Client: The target is a DUF1353 domain-containing protein from Gammaproteobacteria. Its site is a mostly helical, hydrophobic surface bordered by charged residues and loops.

Target sequence: MFRITFKKGYKYQLEKACLIHTPILPSHPIDTYYIQLQTNGDLILARGYAWDGASGAPDVPSFMRASLVHDALYQLMRNDYLDREIHRKPADRLMRRMCLEDGMNPLLAAVAYGFVRALGEPHTRGLSRKELLFAP

Starting minibinder, 66 residues: MPNLTPEEREALLHEIRTNFVYEVLKPVFKEDGKDLSKEEIQAMINAQWEEIKDSFAEFILYFKSQ

Computed backbone of the complex, before any changes:
């Protein structure tokens, strides 16, 4: 039950738009339906934006903000709005930094970073969306 | 596949997850400029395993779903 609930796409959704300052500086403003990223690195996420967050009780608050930002940036890369060769590593480093800022255990933050460095690149590509659709 | 008791299965899975976490951490610490031995990294993992093990499963699911 616990595992199935999270795999069936229970997601977190923004109740209000939010602005998050990031060091991710695209060469041109990015303006999609839910995600805006300005050239100064300001990330604006619309109300209703949904993402998969980790839901471990001890670390949920410390991962929520980081996972939101990381998911949004990866979506921009996956949909070819943001250059993955330039921005994937900075986005991954930002995730680790935000986890630490929000109180995550430093060893766990390092593990999360290591996972995304090792396994994250395919998820910045359009083929990863098709794989998720075929593996319900 | 060999018949493993539930206890034997858990010990094997624990060893795999512990070793996998080490493989993930080694390059991270190297990037941080830390030259930690395998024994040092393993001790850090073991000391904190009970705190981080539940989150390990969540991160696997998260990164697979990206």
């Amino acid at each position: 039950m616990f595992r199935i609930t999270f795999k069936k796409g229970y997601k977190y959704q923004l109740e209000k738009a939010c602005l998050i300052h990031t060091p991710i500086l695209p060469s041109h403003p990015i303006d999609t339906y839910y995600i805006q990223l300005q050239t100064n690195g300001d990330l604006i996420l619309a109300r209703g934006y949904a993402w998969d967050g980790a839901s471990g009780a001890p670390d949920v608050p410390s991962f929520m903000r980081a996972s939101l930002v990381h998911d949004a940036l990866y979506q921009l890369m996956r949909n070819d709005y943001l250059d993955r060769e330039i921005h994937r590593k900075p986005a991954d480093r930002l995730m680790r930094r935000m986890c630490l800022e929000d109180g995550m255990n430093p060893l766990l933050a390092a593990v999360a970073y290591g996972f995304v460095r090792a396994l994250g690149e395919p998820h910045t590509r359009g083929l990863s969306r098709k794989e998720l659709l075929f593996a319900p | 596949m060999p018949n493993l008791t539930p206890e034997e299965r858990e010990a094997l899975l624990h060893e795999i997850r512990t070793n996998f976490v080490y493989e993930v951490l080694k390059p991270v610490f190297k990037e941080d400029g830390k030259d930690l031995s395998k024994e040092e990294i393993q001790a850090m993992i073991n000391a904190q395993w009970e705190e981080i093990k539940d989150s390990f499963a969540e991160f696997i699911l998260y990164f697979k779903s990206q």

Consultant: Every structure here, and every gain, loss or neutral effect, is a computational estimate rather than a measurement. Each trial is compared with the template, meaning the best design so far.

Client: How would you classify phenylalanine in place of binder Val24, with valine in place of Phe59?

Consultant: Predicted binding is essentially unchanged. On the binder's first helix, Phe24 gives up target Val111 but reaches Ala118 and Leu119. On the second, Val59 keeps target Phe63 and Ala112 but loses Met104, Leu108 and Phe115. The gains and losses may cancel.

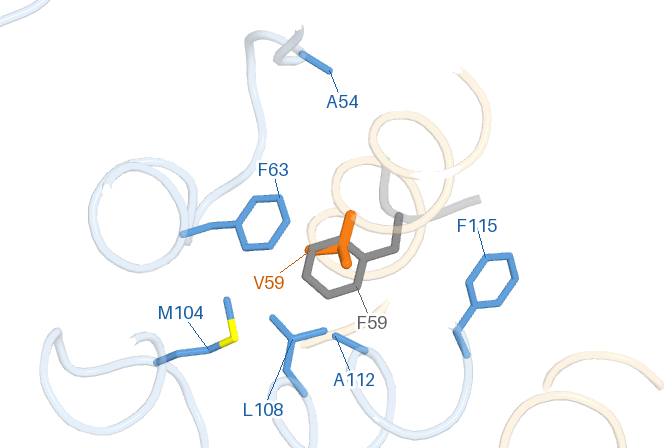
Valine in place of Phe59 near target Phe63, Leu108 and Ala112, with the old side chain gray, the new orange and target residues blue. Dashes in these pictures mark polar contacts in a single prediction; a bond that most other predictions lack is treated as absent in the text.

Client: Does tryptophan in place of Val28, with phenylalanine in place of Ile60, improve binding?

Consultant: No, predicted binding is far worse. First-helix Trp28 keeps target Ala110 and Tyr113 and adds Arg96, which loses its salt bridge to binder Asp32. Second-helix Phe60 still meets target Phe115. The bulky indole may crowd the site, though neither mutation is isolated.

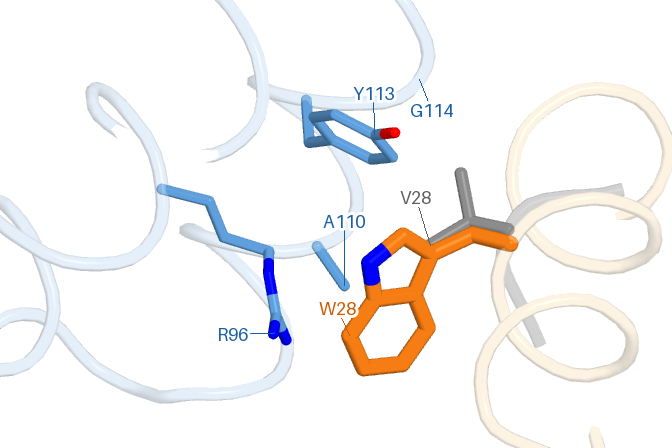
Tryptophan in place of Val28 near target Arg96, Ala110 and Tyr113.

Client: What's the verdict on glutamine in place of Val28, with histidine in place of Glu51?

Consultant: Unfavorable: much weaker modelled binding. Neither Gln28 nor second-helix His51 holds a steady contact. The binder shifts, and its Val24 leaves target Val111, Gly114 and Phe115. Losing valine's nonpolar packing at position 28 may unseat the first helix.

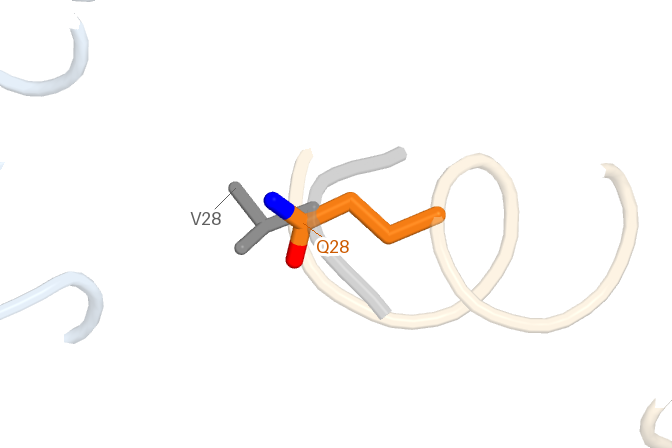
Glutamine in place of Val28, with the old binder overlaid on the new pose.

Client: How does tyrosine in place of Gln66 rate?

Consultant: About the same in predicted binding. This terminal loop residue keeps target His123 and adds Leu119 and Gly120, but the wider contact brings no evident benefit.

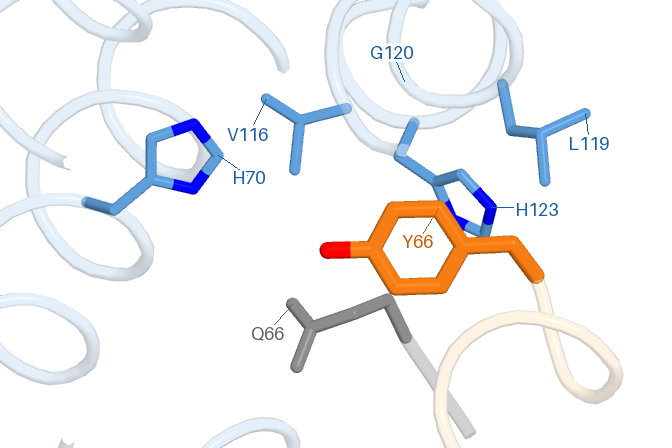
Tyrosine in place of Gln66 near target Leu119, Gly120 and His123, with the old binder overlaid on the new pose.

Client: Does alanine in place of Leu25 help?

Consultant: No, expected binding stays about level. This first-helix leucine rests against target Leu107, Ala110 and Val111, a patch alanine hardly reaches. Binder Phe29 picks up target Ala110, perhaps compensating.

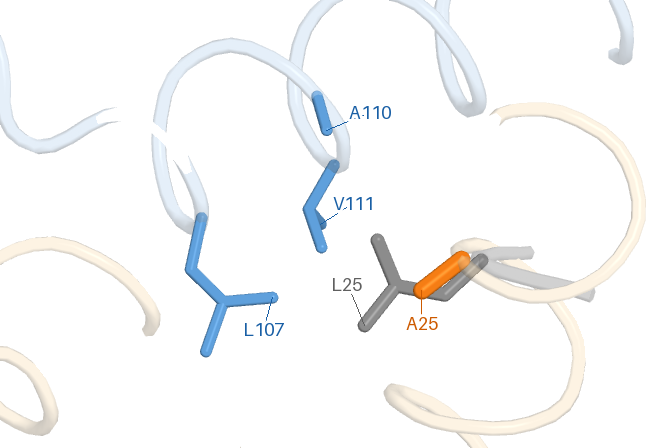
Alanine in place of Leu25 near target Leu107, Ala110 and Val111.

Client: What's your call on serine in place of Val24, with phenylalanine in place of Met44?

Consultant: Unfavorable: weaker predicted binding. Small, polar Ser24 only grazes target Val111, Gly114 and Phe115, where valine sits snugly. Second-helix Phe44 loses most of methionine's contact with target Leu107. Either loss could be responsible.

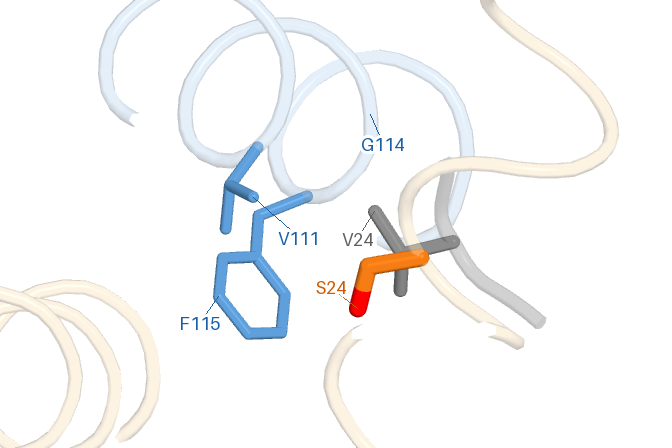
Serine in place of Val24 near target Val111, Gly114 and Phe115.

Client: How would you classify isoleucine in place of Met44?

Consultant: Predicted binding increases, and this becomes the template. Both residues lie against target Leu107, so the contacts alone don't explain the gain. Possibly the less flexible isoleucine costs less to hold in position.

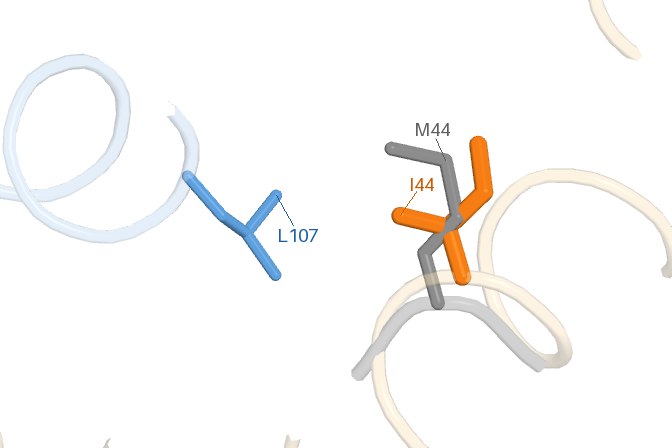
Isoleucine in place of Met44 beside target Leu107.

Client: Does valine in place of Leu25, with proline in place of Phe29, strengthen binding?

Consultant: No, the prediction is far worse, and the binder cannot be placed reliably. In the template, Leu25 meets target Leu107, Ala110 and Val111, while Phe29 only brushes the surface. Proline lacks the backbone hydrogen that helices rely on, so it may disrupt the first helix, but this trial cannot separate the mutations.

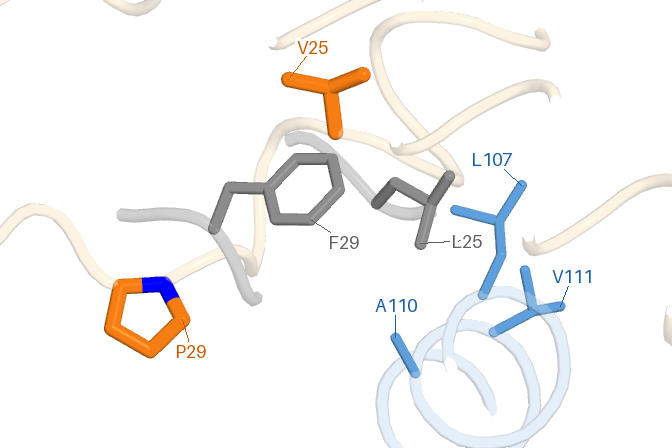
Valine in place of Leu25 and proline in place of Phe29, overlaid on the earlier pose near target Leu107, Ala110 and Val111.

Client: What's the verdict on lysine in place of Tyr62?

Consultant: Unfavorable: computed binding weakens. The second-helix tyrosine leans on target Asp52 and Phe63, whereas lysine merely skims Asp52, Ala54 and Ser55. A positive charge near the aspartate apparently cannot replace the ring's packing.

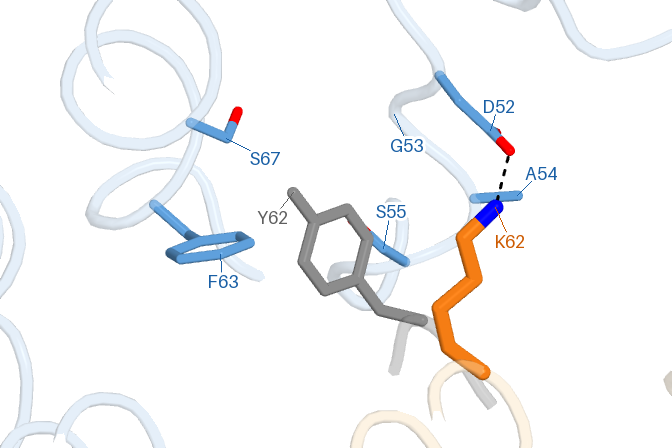
Lysine in place of Tyr62 near target Asp52, Ser55 and Phe63.

Client: Which way does binding go with glutamate in place of Asp32 and alanine in place of Ile45?

Consultant: Down, by prediction. First-helix Glu32 keeps the salt bridge to target Arg96, and second-helix position 45 remains marginal to target Leu107. Elsewhere, binder Phe20 loses target Phe115 and binder Val28 loses target Ala110, suggesting an indirect loosening.

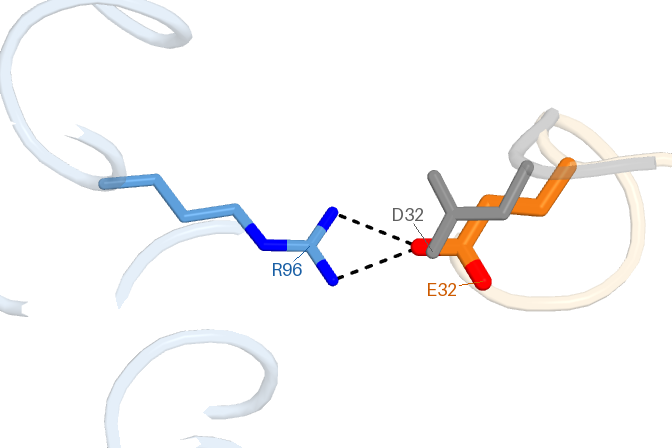
Glutamate in place of Asp32 beside target Arg96.

Client: Is binding better with methionine in place of Phe59 and tryptophan in place of Leu61?

Consultant: No, it is modelled as about the same. Methionine, also sizeable and hydrophobic, preserves the contacts with target Phe63, Met104, Leu108 and Ala112. Nearby binder position 61 scarcely reaches target Ser55 with either side chain.

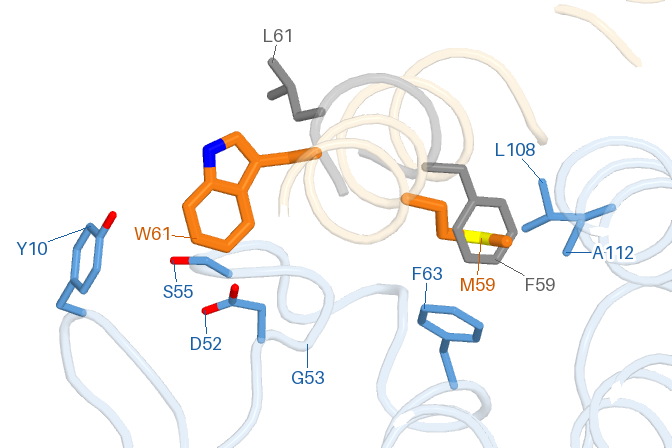
Methionine in place of Phe59 and tryptophan in place of Leu61 near target Ser55, Phe63, Leu108 and Ala112.

Client: What's your verdict on lysine in place of Phe20?

Consultant: Unfavorable: weaker expected binding. This first-helix position still touches target Phe115, but binder Val24 loses target Val111. A flexible, charged chain is probably a poorer partner for the target's ring than another ring.

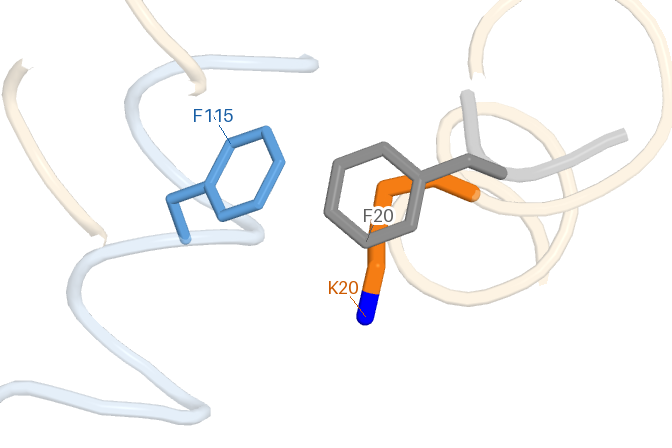
Lysine in place of Phe20 beside target Phe115.

Client: How would you classify glutamine in place of Val28 on its own?

Consultant: Predicted binding decreases sharply. Glutamine keeps target Ala110 and Tyr113, even adding hydrogen bonds to Arg96 and the Ala110 backbone. However, binder Val24 loses target Val111 and Phe115, and binder Tyr62 loses target Phe63. Accommodating a longer, polar residue here seems to cost more packing than the new bonds repay.

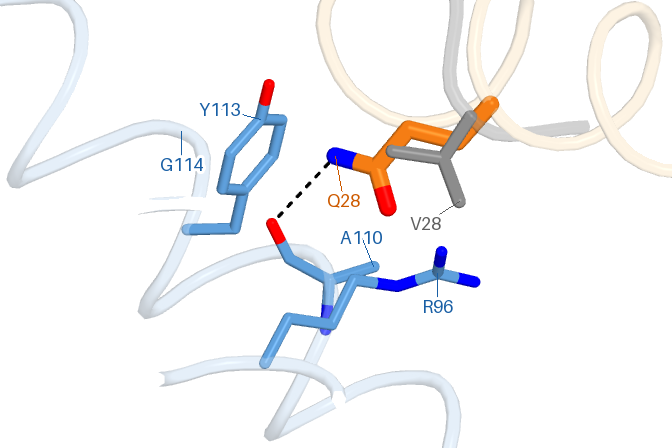
Glutamine in place of Val28 near target Arg96, Ala110 and Tyr113, with the old binder overlaid on the new pose.

Client: Does serine in place of Phe59 improve matters?

Consultant: No, modelled binding is worse. Serine makes no lasting contact, abandoning target Phe63, Met104, Leu108 and Ala112. Since the paired trials with valine and methionine hold level, hydrophobic character may matter more here than aromaticity.

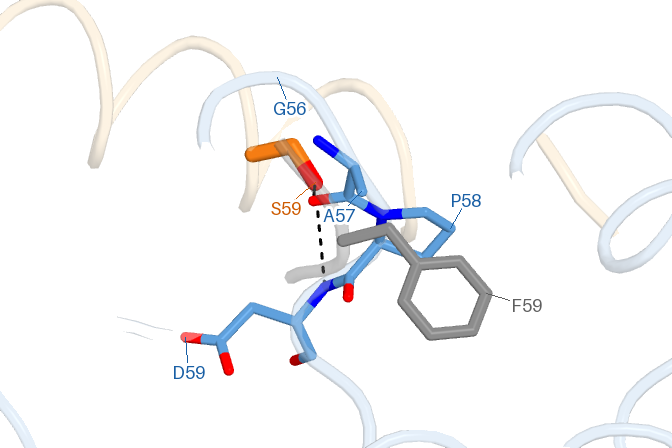
Serine in place of Phe59 near target Ala57, Pro58 and Asp59, with the old binder overlaid on the new pose.

Client: What's the call on tyrosine in place of Gln48?

Consultant: Unfavorable: predicted binding weakens. This second-helix position keeps target Leu107 but loses its hydrogen bond to Asn105, which glutamine's amide is probably better placed to make.

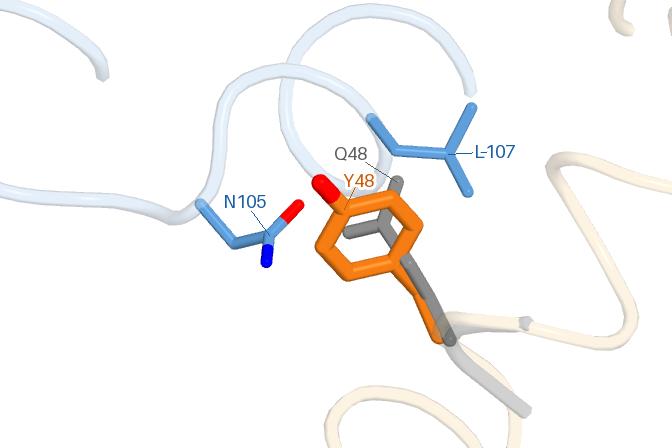
Tyrosine in place of Gln48 near target Asn105 and Leu107.

Client: How would you classify threonine in place of Phe56, with tyrosine in place of Ile60?

Consultant: Computed binding increases, and both second-helix mutations join the template. The smaller Thr56 retains target Val111 and Phe115. Tyr60 settles against target Phe115 and Leu119, where isoleucine only grazes Phe115. Binder Glu58 and Phe59 gain target Pro58, and Glu58 hydrogen-bonds to the backbone of target Asp59, although binder Val24 loses target Val111. The redistributed bulk may seat the helix better, but neither mutation earns the credit alone.

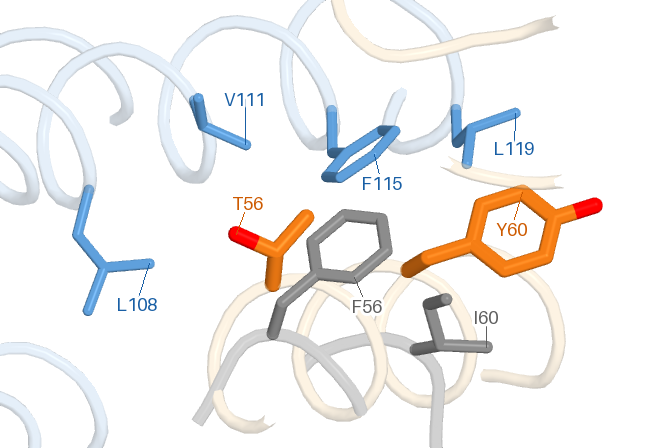
Threonine in place of Phe56 and tyrosine in place of Ile60 near target Val111, Phe115 and Leu119.

Client: Which design ranks best overall?

Consultant: The one carrying Ile44, Thr56 and Tyr60, with a confidently modelled interface and far better predicted binding than the start.

Its sequence is: MPNLTPEEREALLHEIRTNFVYEVLKPVFKEDGKDLSKEEIQAIINAQWEEIKDSTAEFYLYFKSQ

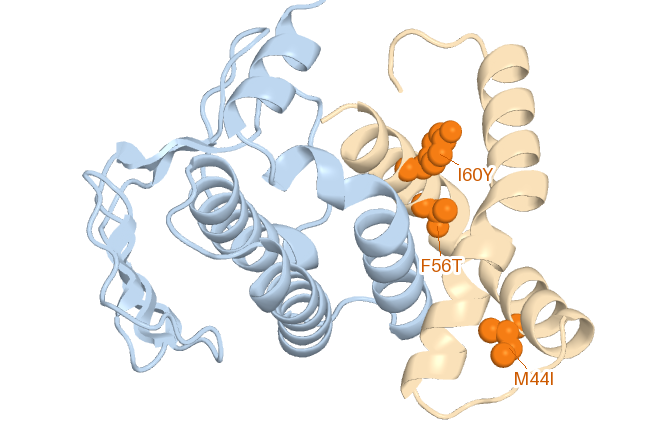
The final complex, with the target pale blue, the binder pale orange and the side chains of binder Ile44, Thr56 and Tyr60 as orange spheres.

Client: So what does this target want from a binder?

Consultant: The predictions favor hydrophobic packing along the target's helical surface from Leu107 to Leu119. On the binder's first helix, that means an aromatic residue at 20 and compact, nonpolar valine at 28, probably with a hydrophobe at 24. On the second, they favor isoleucine at 44, Thr56 paired with Tyr60, a hydrophobe at 59 and an aromatic ring at 62.

At the polar rim, they favor binder Gln48 bonding to target Asn105. The best design also has salt bridges from binder Glu31 to target Lys89 and Arg93, and from binder Asp32 to target Arg96.

They argue against lysine at 20 or 62, glutamine at 28, tyrosine at 48 and serine at 59. With less certainty, because these come in paired mutations, they also discourage serine at 24, tryptophan at 28 and proline at 29.